Biochemist: The target is damage-inducible protein CinA from Actinomycetaceae: MSCEEVSCAELINLLEAHKKTIAVAESLTGGLLAAAFVEVPGASHVFRGGVCTYATDTKHSVLGVSERRLAATGPVDPEVAKQMAMGVRSLMDSDFALSTTGVAGPGPSDGHPAGTVFVACAWNGGSTSRQLNLSGERDQVRAGAVCGALALLSDLLKTELLASAR

The starting nanobody, numbered sequentially, is: QVQLVESGGALVQPGGSLRLSCAASGFSISTYAMRWYRQAPGKEREWVAGITPRGGDTSYEDSVEGRFTISRDDARNTVYLQMNSLKPEDTAVYYCAAVDVSTRTYEPSYWGQGTQVTVSS

The two are predicted to dock like this:
């Protein structure tokens, strides 16, 4: 997995330097986000683990995502992404969590075109989500979603960890 | 036979209002979540709003929140979309859909045929 603008190793180093941990909840990325962390030597110091809640109902049963929200919006939704991140943060007892949910393709799903992805991050200060509109085939969308989740984390850590150094 | 029929689509000027209706027959909506979707020319169908079974909770796509209101009247077996402060970008065919919450997928079980909304000066 190659993200030209975000280094997972640098994120791991930053988390470790501040004694912070991270977990992931994945839908469309199917384990690729977890693999991006695990592939880095030393990941065990910060990476707590993750779940792949691929079937829509498992987002509720495993991570506690609102059934009412899932019924009203389906799984491709910014609030669902935030609740997935909050759920896995609690499940894995981590400081930070990332989540991915979206349409990898081919073709549209759940009322959204292929390439519609929500990534989210949860931490002690709250949660935030970001919509991505990715191009390409299924594998390119899934890889782009991993990169987008890491980019969201990078931006958040600049605010939450680096900016407080004054 | 199971059927959802939308109505109320019209041509309206920017800033105007419309109320869409979705009448169900062949089943009771009371145990279904109900959703509105829209499809603009050249674009994929997109989710707009949803309401839980028996009411109580509603959810909206960001661009319509504060302007659109979904509601249901289970006694009349009908779902509504009140659309206020309409903008040209709201121009689309609007579809209603019914979602059985007892399923694992939360995918719509039934779709209507759509009603055209055009917002133009």
């Amino acid at each position: 997995m190659s993200c030209e603008e975000v280094s997972c190793a640098e994120l791991i180093n930053l988390l470790e330097a501040h004694k912070k941990t991270i977990a992931v909840a994945e839908s469309l990325t199917g384990g690729l986000l977890a693999a991006a962390f695990v592939e880095v030597p030393g990941a065990s110091h910060v990476f707590r683990g993750g779940v792949c809640t691929y079937a829509t109902d498992t987002k509720h049963s495993v991570l506690g995502v609102s059934e009412r929200r899932l019924a009203a919006t389906g799984p491709v939704d910014p609030e669902v992404a935030k609740q997935m991140a909050m759920g896995v943060r609690s499940l894995m007892d981590s400081d930070f969590a990332l989540s991915t949910t979206g349409v990898a393709g081919p073709g549209p799903s759940d009322g959204h075109p292929a390439g519609t992805v929500f990534v989210a991050c949860a931490w002690n200060g709250g949660s935030t989500s970001r919509q991505l509109n990715l191009s390409g085939e299924r594998d390119q969308v899934r890889a782009g979603a991993v990169c987008g989740a890491l980019a969201l984390l990078s931006d958040l850590l600049k605010t939450e960890l680096l900016a407080s150094a004054r | 036979q199971v059927q959802l029929v939308e109505s109320g689509g019209a041509l309206v000027q920017p800033g105007g209002s419309l109320r869409l209706s979705c009448a169900a027959s062949g089943f009771s909506i009371s145990t279904y979540a109900m959703r509105w979707y829209r499809q603009a020319p050249g674009k994929e169908r997109e989710w707009v709003a949803g309401i839980t079974p028996r009411g109580g909770d509603t959810s909206y796509e960001d661009s319509v929140e504060g302007r659109f209101t979904i509601s249901r009247d289970d006694a009349r077996n009908t779902v509504y979309l009140q659309m206020n402060s309409l903008k040209p970008e709201d121009t689309a065919v609007y579809y209603c859909a019914a979602v059985d919450v007892s399923t694992r997928t939360y995918e719509p079980s039934y779709w209507g045929q759509g009603t055209q909304v055009t917002v133009s000066s």

Structural biologist: However plausible, the structures and binding effects here are computed, not measured.

Biochemist: So if I introduce A33I and S59L into the binder, does predicted binding go down?

Structural biologist: Yes, it drops sharply. Binder A33 in CDR1 rests against target A71, and S59 in CDR2 hydrogen-bonds to target R69. The variant has no reliable docked structure. Crowding or the missing hydroxyl could be responsible.

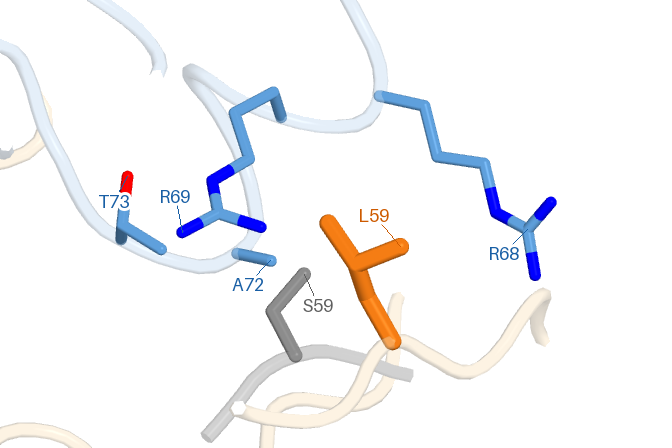
S59L near target R68, R69, A72 and T73, with the old side chain gray, the new one orange and target residues blue. The close-ups each come from a single predicted structure, whose polar contacts are dashed; the discussion ignores those that don't recur across predictions.

Biochemist: Is the Y106A variant predicted to hold on as well as before?

Structural biologist: No, far less well. In CDR3, binder Y106 lies across target T56, D57, L70 and A71. Alanine probably cannot cover that patch, and no convincing complex emerges.

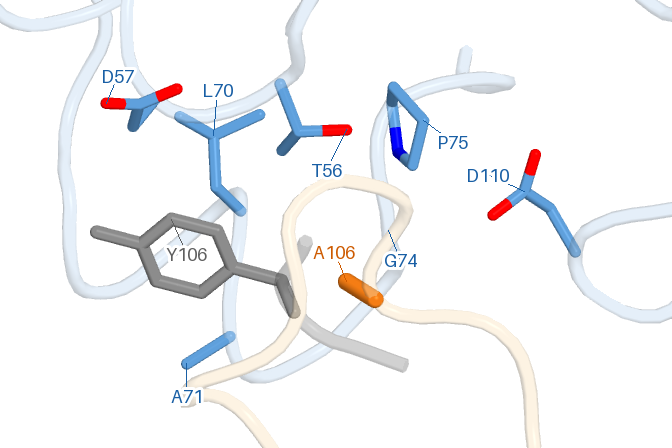
Y106A beside target T56, D57, L70 and A71.

Biochemist: Does Y106R gain or lose predicted affinity compared with the parent sequence?

Structural biologist: It loses a great deal, and its placement becomes uncertain. Arginine could in principle pair with target D57, but a flexible, charged chain seems a poor substitute for the ring against L70 and A71.

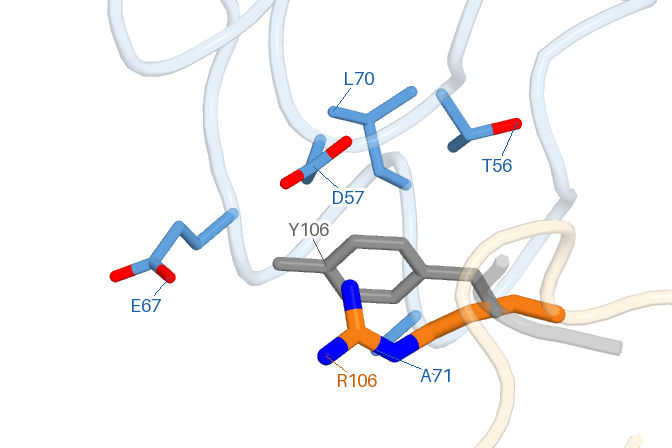
Y106R among target T56, D57, E67, L70 and A71.

Biochemist: If I introduce R104G and T105S, does computed binding fall?

Structural biologist: Yes, it drops. In CDR3, binder R104 leans on target D57, which glycine only grazes. Binder T105 brushes target T56, while serine makes no lasting contact. Either loss might matter.

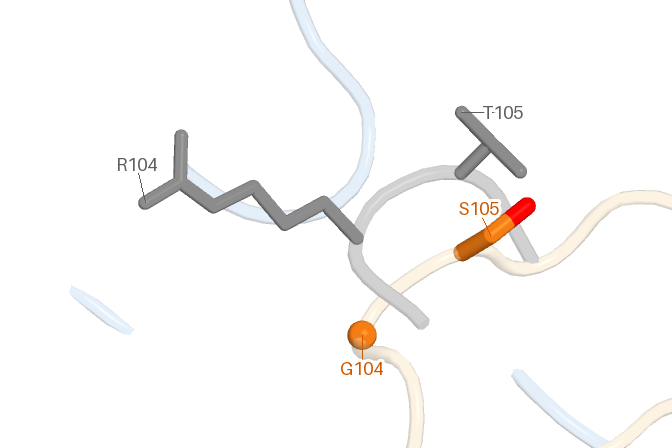
R104G and T105S, with the old binder overlaid on the new pose and no target residue close enough to draw.

Biochemist: With R35M and T105Y, is the modelled grip as good as before?

Structural biologist: No, it is much weaker, with no dependable pose. Binder R35 in CDR1 hydrogen-bonds to the backbone of target L70, A71 and A72, near a helix end. Methionine's side chain cannot do that, though added bulk at binder 105 may also contribute.

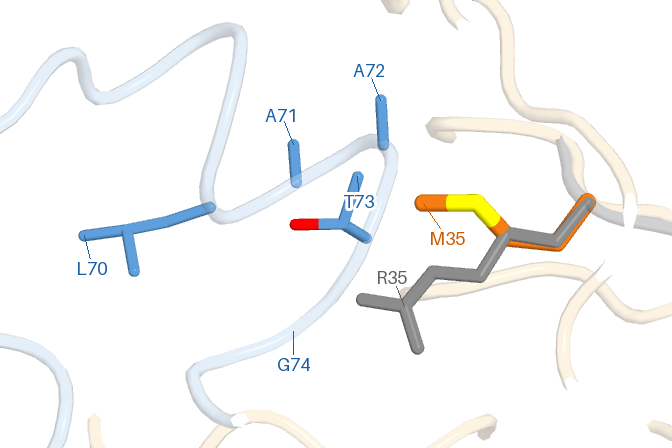
R35M overlaid on the parent's pose, near target L70, A71 and A72.

Biochemist: Explain whether G55E gains or loses predicted affinity.

Structural biologist: It gains affinity. Binder G55 in CDR2 has no stable contact, whereas glutamate lies against target R68 and forms a salt bridge with it. Binder V101 also meets that arginine, although binder R54 now brings a like charge close. G55E joins the parent sequence.

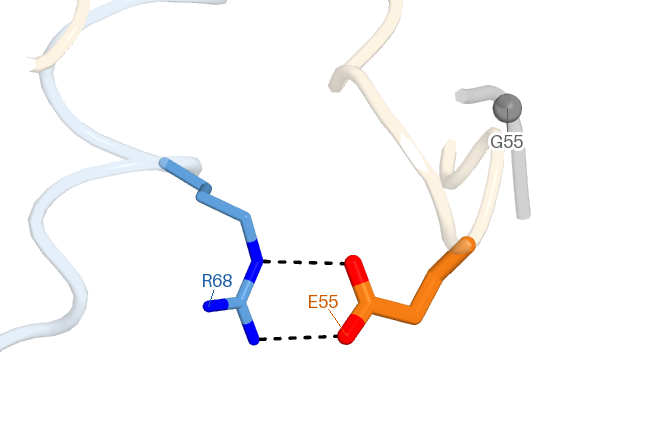
G55E beside target R68, with the old binder overlaid on the new pose.

Biochemist: So if I add P53T, does predicted binding go down?

Structural biologist: Yes, steeply. Binder P53 presses against target R68, which threonine hardly reaches. Binder E55 and V101 lose R68 too, salt bridge included, despite new contacts elsewhere. Proline's rigidity may hold CDR2 in shape.

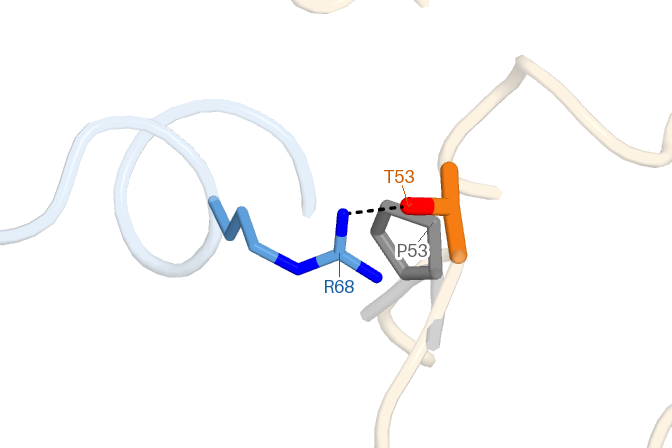
P53T next to target R68.

Biochemist: Is the S59N variant expected to hold on as well as the parent sequence?

Structural biologist: No, less well. Binder S59 now hydrogen-bonds to target R69 and D77, while asparagine merely rests against R69 and T73. The short hydroxyl seems better placed for those bonds than an amide.

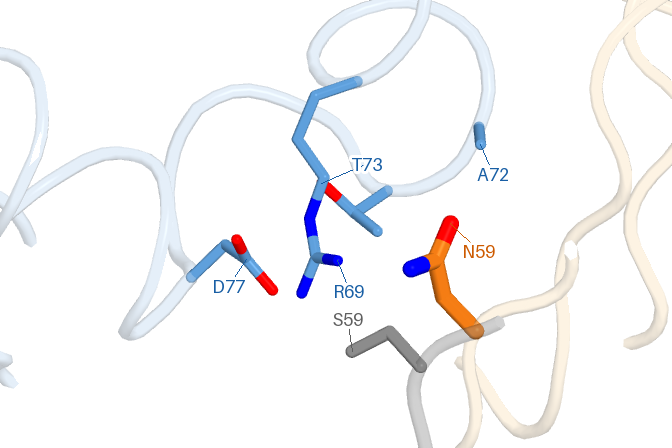
S59N among target R69, A72, T73 and D77.

Biochemist: Do A33D and Y106Q together raise or lower computed affinity?

Structural biologist: They lower it greatly, leaving no trustworthy pose. Aspartate puts a charge where binder A33 meets the nonpolar target A71 and A72. Glutamine removes binder Y106's ring and the hydroxyl that now bonds to target E67. Either could be costly.

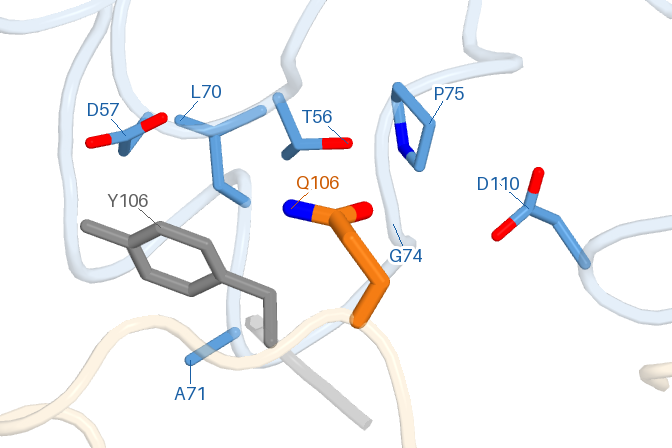
Y106Q overlaid on the parent's pose, near target T56, D57, L70 and A71.

Biochemist: If I introduce E55Y, does modelled binding drop?

Structural biologist: Yes, by a lot, and the docking becomes unreliable. Tyrosine cannot keep binder E55's salt bridge to target R68. Since glycine docks without that bridge, the ring's bulk probably hurts as well.

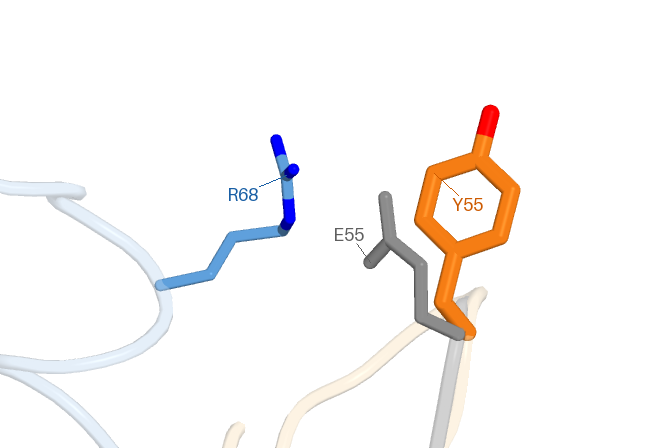
E55Y overlaid on the parent's pose, beside target R68.

Biochemist: Is a variant with A33T and S59G predicted to hold on as well?

Structural biologist: No, far less well, with no settled placement. Threonine may crowd target A71 and A72, and glycine lacks the hydroxyl that bonds to target R69 and D77. Their effects cannot be separated.

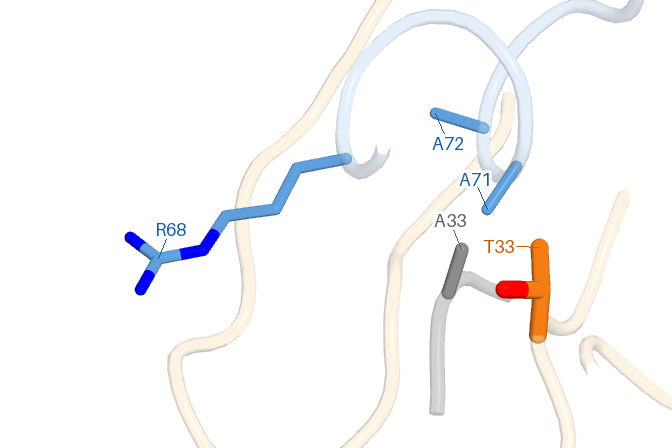
A33T near target R68, A71 and A72.

Biochemist: Explain whether R35H gains or loses predicted affinity.

Structural biologist: It loses heavily, and no credible complex forms. Histidine is shorter and mostly neutral, so it probably cannot reproduce binder R35's hydrogen bonds to the backbone of target L70, A71 and A72.

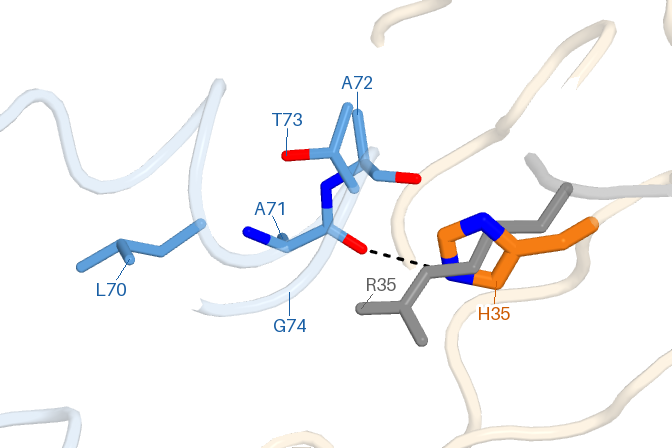
R35H beside target L70, A71 and A72.

Biochemist: So if I introduce R54E and V101I, does computed binding go down?

Structural biologist: No, it goes up. At binder 54, a like charge near target R68 becomes a salt bridge. In CDR3, isoleucine keeps valine's contacts with target R68 and A71 and adds E67. Binder R104 also trades target D57 for a salt bridge with E67. Either edit could be helping, and both enter the parent sequence.

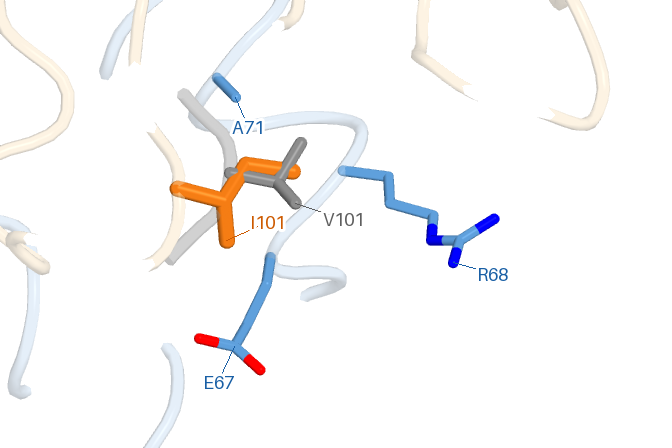
V101I beside target E67, R68 and A71.

Biochemist: Is the S102R variant expected to hold on as well as before?

Structural biologist: Yes, about as well. Neither side chain at this CDR3 position touches the target consistently, which probably explains the indifference. The parent sequence keeps serine.

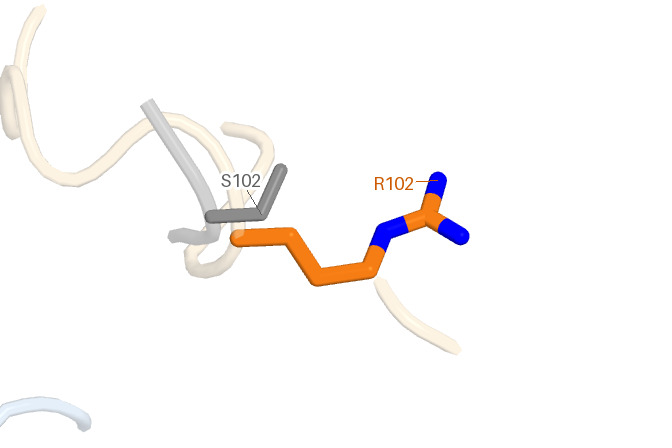
S102R, with no target residue near enough to draw.

Biochemist: Does combining R35W and Y106F gain or lose modelled affinity?

Structural biologist: It loses a great deal, and the pose is unresolved. Tryptophan is unlikely to match binder R35's bonds to the target backbone, while phenylalanine lacks the hydroxyl for target E67. The cost of Y106F alone remains unknown.

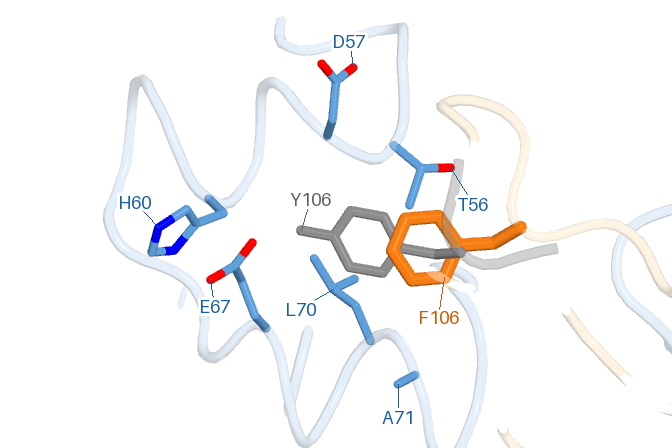
Y106F among target T56, D57, E67, L70 and A71.

Biochemist: If I introduce I101P and R104G, does predicted binding fall?

Structural biologist: No, it rises, and both edits enter the parent sequence. Proline touches target E67, R68 and A71 just as isoleucine does. Glycine gives up the salt bridge to target E67, and binder E54 stops packing against target R68, so the contacts don't explain the gain. Loop shape might, especially as R104G fares differently alongside T105S.

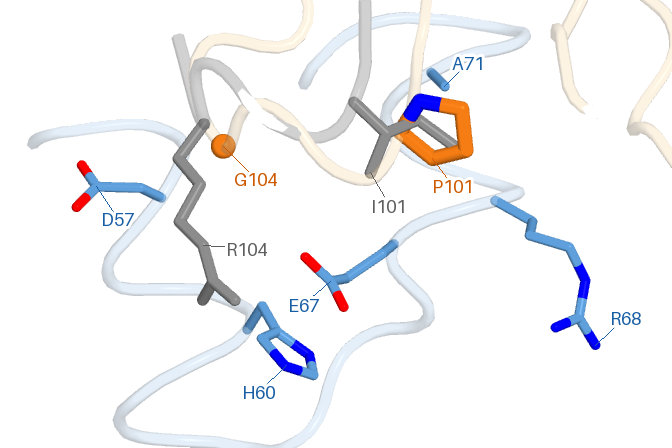
I101P and R104G near target D57, H60, E67, R68 and A71.

Biochemist: With I51W and P101N, is the computed grip as good as before?

Structural biologist: No, it is far weaker. Asparagine only skims target E67 and A71, losing binder P101's close fit. Binder 51 in CDR2 scarcely meets target A72 either way, but tryptophan could disturb neighbouring residues, so both edits remain suspects.

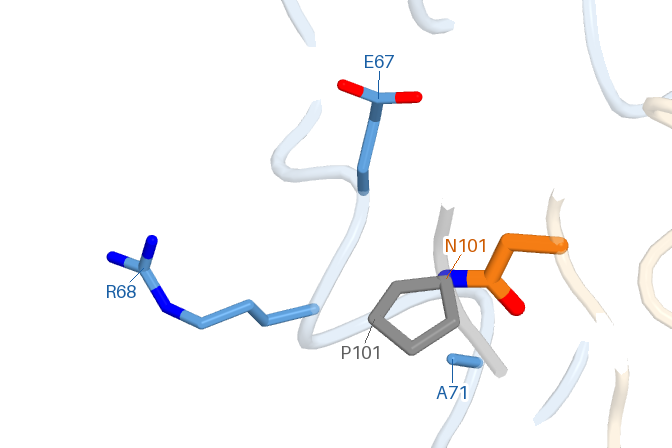
P101N beside target E67, R68 and A71.

Biochemist: Which design comes out best overall?

Structural biologist: The one carrying R54E, G55E, V101P and R104G. It is predicted to bind far better than the start, with a confidently modelled interface: QVQLVESGGALVQPGGSLRLSCAASGFSISTYAMRWYRQAPGKEREWVAGITPEEGDTSYEDSVEGRFTISRDDARNTVYLQMNSLKPEDTAVYYCAAVDPSTGTYEPSYWGQGTQVTVSS

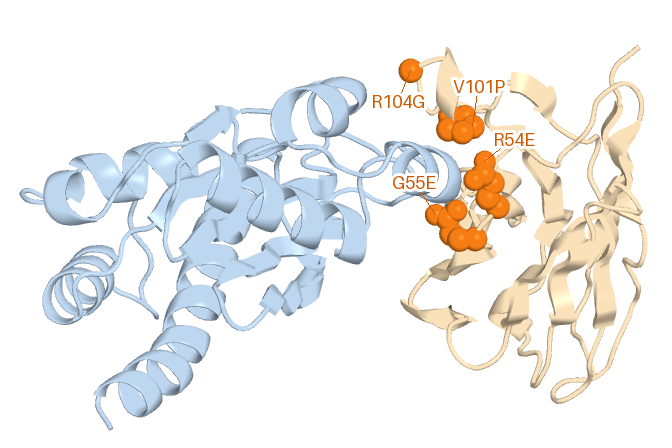
The final complex, with the target pale blue, the binder pale orange and side chains that differ from the start as orange spheres.

Biochemist: What does this target want from a binder?

Structural biologist: The predictions favor a close fit around the target helix from E67 to T73. On the binder, that means arginine at 35 to bond to the backbone, small alanine at 33, serine at 59 for target R69 and D77, and tyrosine at 106 for broad packing and a bond to target E67. Framework W47 also contacts the helix end, though no trial varies it.

Near target R68, they favor acidic binder side chains, most clearly glutamate at 55, with proline at 53. A nonpolar residue appears to suit binder 101, although that evidence comes from paired edits. They argue against histidine at 35, threonine at 53, tyrosine at 55, asparagine at 59 and removing the ring at 106, and more tentatively against anything larger than alanine at 33.